Binding PhoB through an arginine-rich helix

The most distinctive residue of this site was an arginine near the start of a target helix, because four separate binder residues met it at once in the starting model. It belongs to PhoB, the phosphate regulon transcriptional regulatory protein from Gammaproteobacteria, a DNA-binding regulator that controls genes for phosphate uptake. The binder was a minibinder of 94 residues. Every structure and ranking described here was computed; none has been checked by experiment.

Target sequence: MVKPYHPGEVVARVQAVLRRSQQSQVPAAETLRWAGLVVDPVALTAVVDSDSASPRRLDLTPTEFSLLVTLMRAPTRPFTRLFLLEHCLPESDALERVVDTHVYNLRRKLEAAGISDVLPAVRSVGYRFRQP

Starting design: GEEEEEDEEDDEKFLKKLMKVADKYEKRFKKNKEAAKIWKKFKKSKTLKEGREYFIEILGANDYDDYIDKILDAIHKKDIKKVIKVLEEIEKAQ

Co-folded model of the target and the binder:
């Protein structure tokens, strides 16, 4: 087992994102769904075609998972790169556009799993999960 | 691939190519103080990951957002010809 990997840090980062989204919301039953994609922020899983005979679990980095959860909670809301950096990439260097690379990698993984037309850029702002 | 074990050397080789190609556009990429600061950091990059991130920042600082995905794809594929083509498109758009 790789000792540098700290599962507690991953959970803490995701939980921090969830706490920010709990202002007036009920925290229970936060499964996020789009087409065949099902994301469970508590179990830390992202599965495509979960109701089929061949569900596919996505292998996302902690950053990619945090971005996905954040964007899917308000699927058509544009999020700035700065917001995404501060809330999803706590250990990153302060380069705002590192978000672009992580979104590109996340989009590639989603497309490979059959989830297309997601994570469009919003010119001069950042990203949303899908078009309105 | 027959040279797959040389991925770090491939990265360094590609980074040098990226910097060489980008040098032709130095004036354009140093359009303002923010971009000039990032350009200096780009030129001092030691890894392809670092250089890629600074190059993306340079593109954003110069309002070339529409080209970022194409550049990321070209760098992911280590396709210097594609990088050159995208930079030529940027030049023609101005």
């Amino acid at each position: 087992m790789v000792k540098p990997y700290h599962p507690g840090e991953v959970v803490a980062r995701v939980q921090a994102v969830l706490r920010r989204s709990q202002q007036s919301q009920v925290p229970a039953a936060e499964t996020l769904r789009w087409a065949g994609l099902v994301v469970d922020p508590v179990a830390l899983t992202a599965v495509v075609d979960s109701d089929s005979a061949s569900p596919r679990r996505l292998d996302l980095t902690p950053t990619e998972f945090s971005l996905l959860v954040t964007l899917m909670r308000a699927p058509t809301r544009p999020f700035t790169r700065l917001f995404l950096l501060e809330h999803c990439l706590p250990e990153s260097d302060a380069l705002e556009r590192v978000v672009d690379t992580h979104v590109y990698n996340l989009r590639r993984k989603l497309e490979a799993a059959g989830i297309s037309d997601v994570l469009p850029a919003v010119r001069s702002v950042g990203y949303r999960f899908r078009q309105p | 691939g027959e040279e797959e074990e040389e991925d770090e050397e491939d990265d360094e080789k590609f980074l040098k190519k990226l910097m060489k190609v980008a040098d032709k556009y130095e004036k354009r990429f140093k359009k303002n103080k923010e971009a000039a600061k990032i350009w200096k950091k780009f030129k001092k990059s030691k890894t392809l990951k670092e250089g890629r991130e600074y190059f993306i920042e340079i593109l954003g600082a110069n309002d070339y957002d529409d080209y970022i995905d194409k550049i990321l794809d070209a760098i992911h594929k280590k396709d210097i010809k594609k990088v050159i083509k995208v930079l030529e498109e940027i030049e023609k758009a101005q």

That arginine was the target's Arg97. In the starting model the binder's Ile56 and Glu57, on its helix 3, packed against it, as did Ile68 on helix 4, and Asp65 on helix 4 formed a salt bridge with it. Glu57 also hydrogen-bonded to its backbone and packed on the target's Leu95, which Tyr54 covered too. Further along the same target helix, the binder's Leu72 packed on Asp100, Thr101 and Tyr104, Asp73 hydrogen-bonded to Tyr104, and Asp69 formed a salt bridge with Arg107. At the edges, Asp66 paired with the target's Arg123, and His76 packed on Tyr104 and Arg108. The starting design was the first current lead.

The first variant was R52F, on helix 3 of the binder, where Arg52 had packed on the target's Thr101. It came out behind in the prediction, so the current lead stayed. The model gave no dependable placement for Phe52, so its contacts could not be read. One possible reason is that a rigid aromatic ring suited this spot less well than a long, flexible, charged chain.

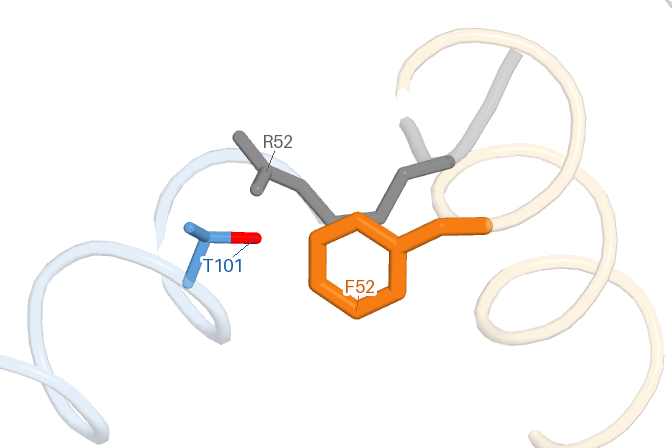
Close-up of R52F, with the old side chain in gray, the new one in orange and the target's Thr101 in blue. The close-ups each come from a single predicted structure, whose polar contacts are dashed; only those that persist from model to model count as bonds in the text.

The next variant, E3A, changed a residue on the binder's helix 1 that had no lasting contact with the target. Predicted binding was essentially unchanged, and the edit was not carried forward. Ala3 made no lasting contact either, which fits a position outside the interface.

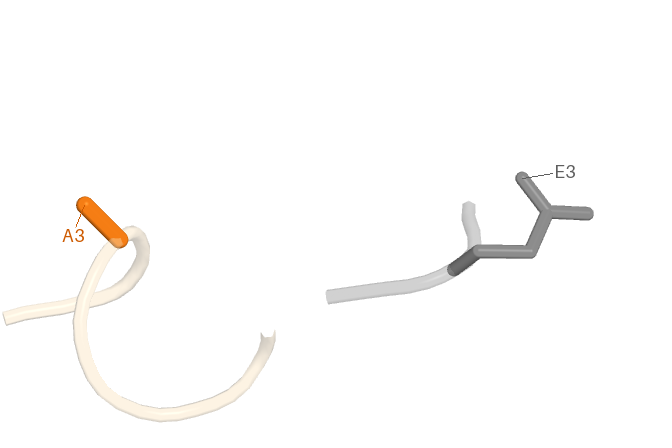
Close-up of E3A, with the old binder laid onto the new pose and no target residue near enough to draw.

E57W+D69Y+L72F placed three aromatic residues in the interface. Glu57 had packed on Leu95 and Arg97 and bonded to the Arg97 backbone, Asp69 had paired with Arg107, and Leu72 had packed on Asp100, Thr101 and Tyr104. The variant showed a large predicted loss and was set aside. Its pose was too uncertain to give contacts. The edits removed two acids that had faced arginines and added bulk, which may have been too much at once, but their shares cannot be separated.

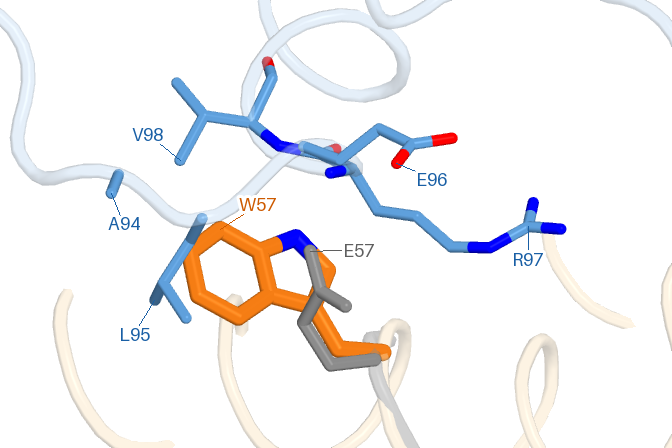
Close-up of E57W, with the variant laid onto the earlier design's pose and the target's Ala94, Leu95, Glu96, Arg97 and Val98 drawn.

In E53A+I56T+L72P, Glu53 had hydrogen-bonded to Thr101, Ile56 had packed on Arg97, and Leu72 had covered Asp100, Thr101 and Tyr104. Predicted binding was much reduced, and the current lead was kept. Again no contacts could be trusted. Proline commonly disrupts helices, and position 72 lies within helix 4, so L72P is a plausible contributor, though the other two edits may have mattered as well.

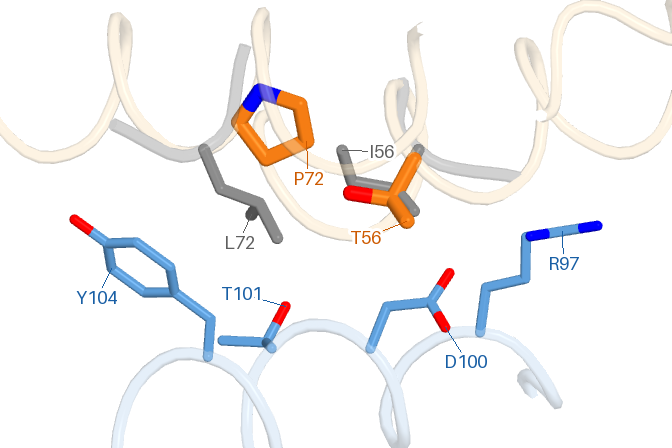
Close-up of L72P and I56T, with the variant laid onto the earlier design's pose and the target's Arg97, Asp100, Thr101 and Tyr104 drawn.

E53Q+E57Q+D73G changed three acidic residues. The old ones had bonded to Thr101, to the backbone of Arg97 and to Tyr104 respectively, with Glu57 and Asp73 also packing on the target. This variant came out behind, and nothing was carried forward. The model did not settle on a clear pose. Together the edits removed three negative charges facing a surface rich in arginine, a likely but unproven cause.

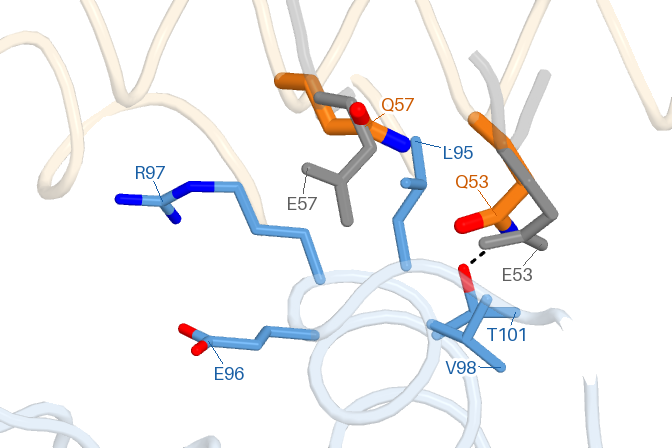
Close-up of E57Q and E53Q, with the target's Leu95, Glu96, Arg97, Val98 and Thr101 drawn.

A61N altered a helix 3 residue that had no lasting contact with the target. The prediction moved hardly at all, and the current lead stayed in place. Asn61 only grazed Arg97. Nearby, the backbone of the binder's Gly60 gained a hydrogen bond to Arg97, and Asp65 gained one to the backbone of the target's Ser124. Why these additions brought no predicted gain is not clear from the contacts.

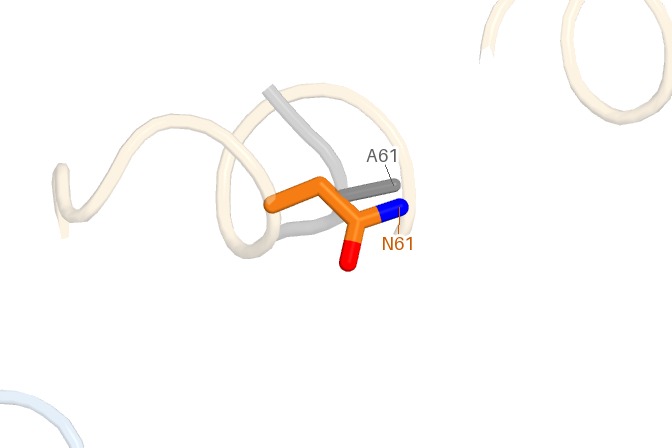
Close-up of A61N, with no target residue near enough to draw.

R52S+Y54L+I56E reworked one stretch of helix 3. Arg52 had packed on Thr101, Tyr54 on Leu95 and Ile56 on Arg97. The result was a large predicted loss, and the variant was dropped. No reliable contacts were available. The edits shortened one side chain, removed an aromatic ring and put a charge where a nonpolar residue had been; any of these could have contributed.

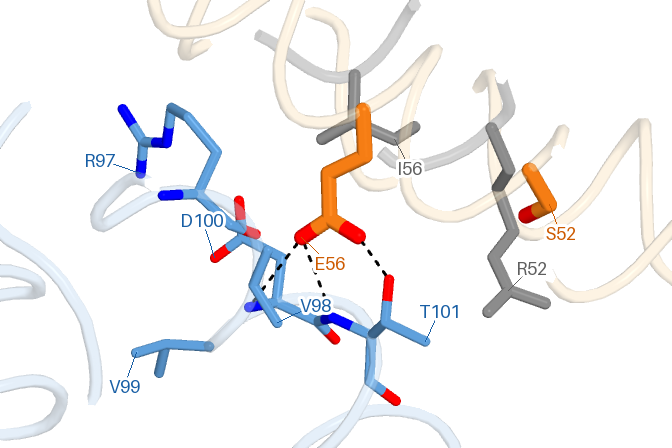
Close-up of I56E and R52S, with the target's Arg97, Val98, Val99, Asp100 and Thr101 drawn.

D65N+I68A+D73L changed three helix 4 positions. Asp65 had held the salt bridge with Arg97, Ile68 had packed on Arg97 and Asp100, and Asp73 had bonded to and packed on Tyr104. In the prediction this variant fell far behind the current lead, which stayed. Its pose was unclear. Asparagine has no charge to pair with Arg97 and alanine offers little surface, so a weaker hold on that arginine is a reasonable inference.

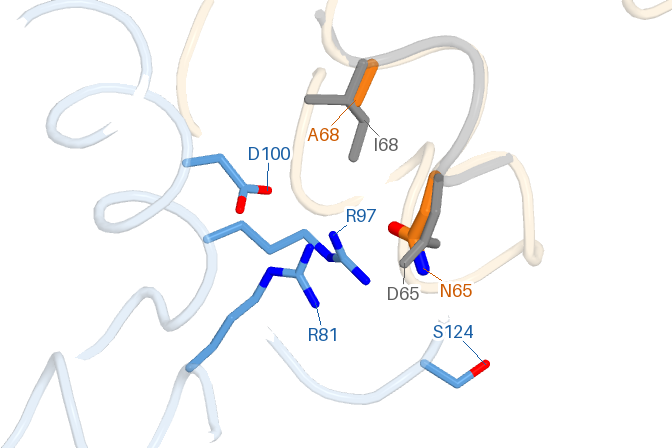
Close-up of D65N and I68A, with the variant laid onto the earlier design's pose and the target's Arg81, Arg97, Asp100 and Ser124 drawn.

E50K+I56L+D69M combined an edit at a position without target contact, Glu50, with two inside the interface. Ile56 had packed on Arg97, and Asp69 had formed the salt bridge with Arg107. Here the prediction showed a large gain, and all three edits were carried forward as the new current lead. Met69 now packed on Asp100, Tyr104, Arg107 and Tyr127, while Leu56 lightly touched Arg97, Asp100 and Thr101, and Lys50 stayed free of the target. The broad nonpolar contact of Met69 may have outweighed the lost salt bridge, but this variant alone could not assign the credit.

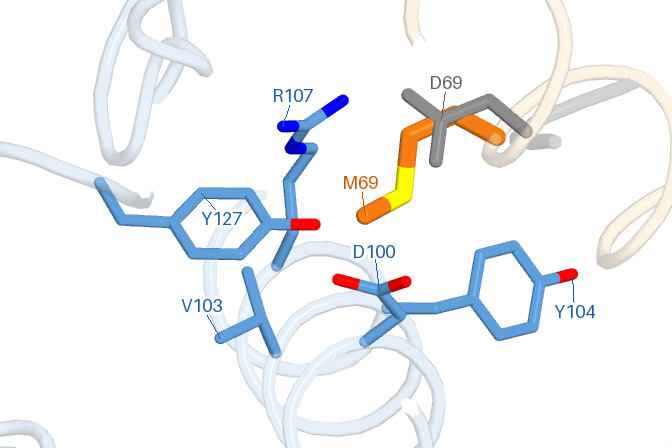
Close-up of D69M, with the target's Asp100, Val103, Tyr104, Arg107 and Tyr127 drawn.

Y54N, made on that new lead, replaced the tyrosine that packed on the target's Leu95. Predicted binding was greatly reduced, and Tyr54 was retained. Asn54 had no lasting contact. Glu53 also lost its packing on Val98, and Glu57 lost its hydrogen bonds to the backbones of Glu96 and Arg97. A small polar side chain probably could not replace the aromatic cover over Leu95.

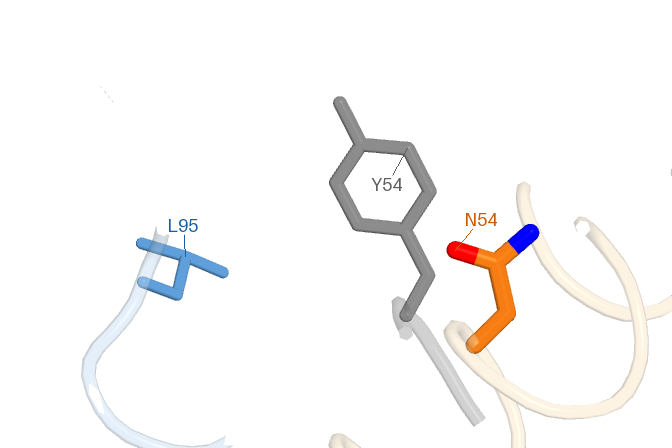
Close-up of Y54N, with the target's Leu95 drawn.

I38Y changed a residue on the binder's helix 2 that had not touched the target. The variant came out ahead, and the edit joined the current lead. Tyr38 packed on Leu95, the same residue covered by Tyr54. The likely reason is the added aromatic surface against a nonpolar side chain.

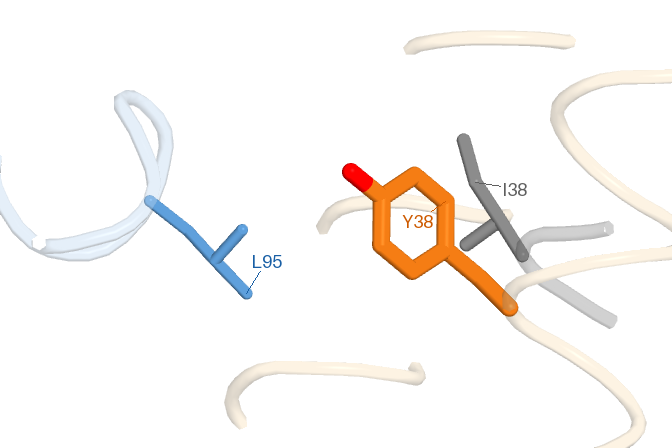
Close-up of I38Y, with the target's Leu95 drawn.

E2D was a conservative swap on helix 1, at a position without lasting target contact. Predicted binding held level, and the lead did not change. Asp2 also stayed clear of the target, and it kept the negative charge, so little difference would be expected.

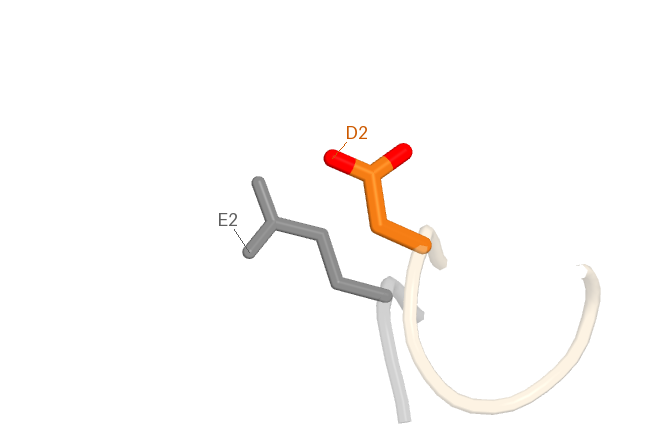
Close-up of E2D, with no target residue near enough to draw.

E53D+L56E+D73E kept the acids at 53 and 73 but changed their length, and put a new acid at 56. Glu53 had packed on Val98, Leu56 on Arg97, and Asp73 had bonded to and packed on Tyr104. A large predicted loss followed, and the lead was kept. No contacts could be read with confidence. The sharpest change in character was the charge replacing nonpolar Leu56, which may have hurt, although the altered lengths cannot be ruled out.

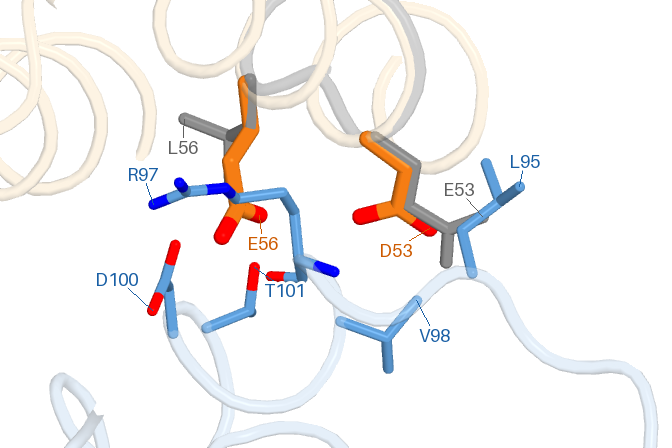
Close-up of L56E and E53D, with the variant laid onto the earlier design's pose and the target's Leu95, Arg97, Val98, Asp100 and Thr101 drawn.

L56I+E57Q+D65L again touched the surroundings of Arg97. Leu56 had packed on it, Glu57 had packed on it and on Leu95 while bonding to its backbone, and Asp65 had held the salt bridge. The variant was predicted to be far worse and was not adopted. Gln57 packed only on Arg97, Ile56 made light contacts, and Leu65 brushed many residues, from Arg81 to the loop at 121–127. Glu34 gained a salt bridge with Arg97 and Asp66 packed on Arg123, but Glu53, Tyr54 and Ile68 lost their packing on Val98, Leu95 and Arg97. The two lost acids probably weakened the original grip on Arg97.

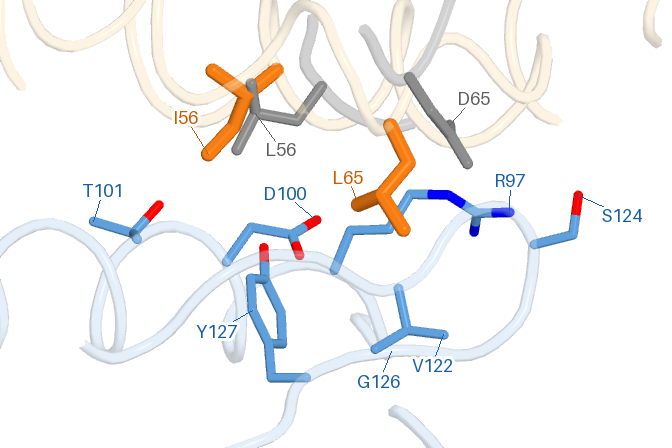
Close-up of D65L and L56I, with the target's Arg97, Asp100, Thr101, Val122, Ser124, Gly126 and Tyr127 drawn.

D73K reversed the charge at a helix 4 position where Asp73 had both hydrogen-bonded to and packed on Tyr104. Here the prediction showed a loss, and Asp73 stayed. Lys73 still packed on Tyr104, but the hydrogen bond was gone, which is the likeliest cause.

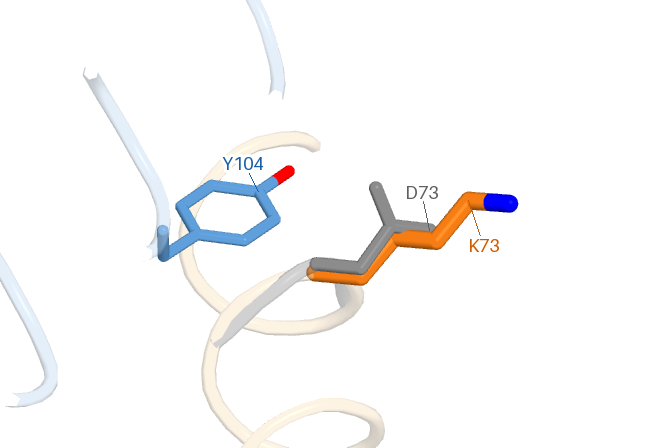
Close-up of D73K, with the target's Tyr104 drawn.

M69V shortened the side chain that had packed on Asp100, Tyr104, Arg107 and Tyr127. Predicted binding dropped heavily, and Met69 remained. Val69 only grazed Arg107. Valine is probably too short to cover the ground that methionine did.

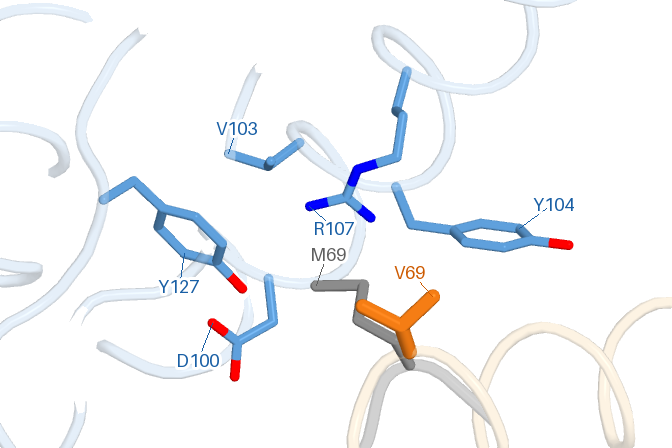
Close-up of M69V, with the target's Asp100, Val103, Tyr104, Arg107 and Tyr127 drawn.

The overall best was therefore the lead carrying E50K+I56L+D69M and I38Y, predicted to be far better than the starting design.

Final design: GEEEEEDEEDDEKFLKKLMKVADKYEKRFKKNKEAAKYWKKFKKSKTLKKGREYFLEILGANDYDDYIMKILDAIHKKDIKKVIKVLEEIEKAQ

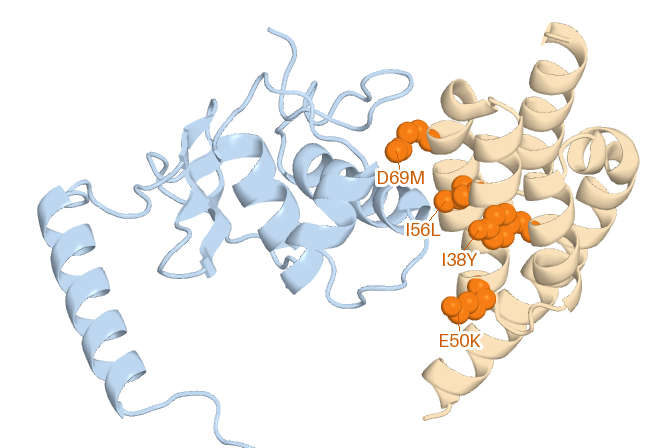
The whole final complex, with the target in pale blue, the binder in pale orange and the side chains that differ from the start as orange spheres.

Taken together, the predictions favor a binder that covers Leu95 with aromatic rings and surrounds Arg97 with both acids and nonpolar side chains. Tyr38 and Tyr54 did the first job, and the single edits at both positions support it. Around Arg97, the predictions favor keeping Glu57 and Asp65 acidic and positions 56 and 68 nonpolar, though these sites were changed only in combination. Leucine at 56 came with a gain, but its own share is unknown, as is that of Lys50, which had no contact to explain a benefit.

Along the rest of the target helix, position 69 wants a long, flexible, nonpolar side chain: methionine reached Asp100, Tyr104, Arg107 and Tyr127, and valine alone lost most of that. Asp73 is best kept for its hydrogen bond to Tyr104, since lysine packed there and still fell behind. Leu72 also looks worth keeping, with the same caution about combined edits. The main things to avoid are a small polar residue at 54, a short one at 69 and a proline within helix 4. Helix 1 changes at positions 2 and 3 made little predicted difference, so effort is better spent on helices 3 and 4 and on the part of helix 2 that reaches Leu95.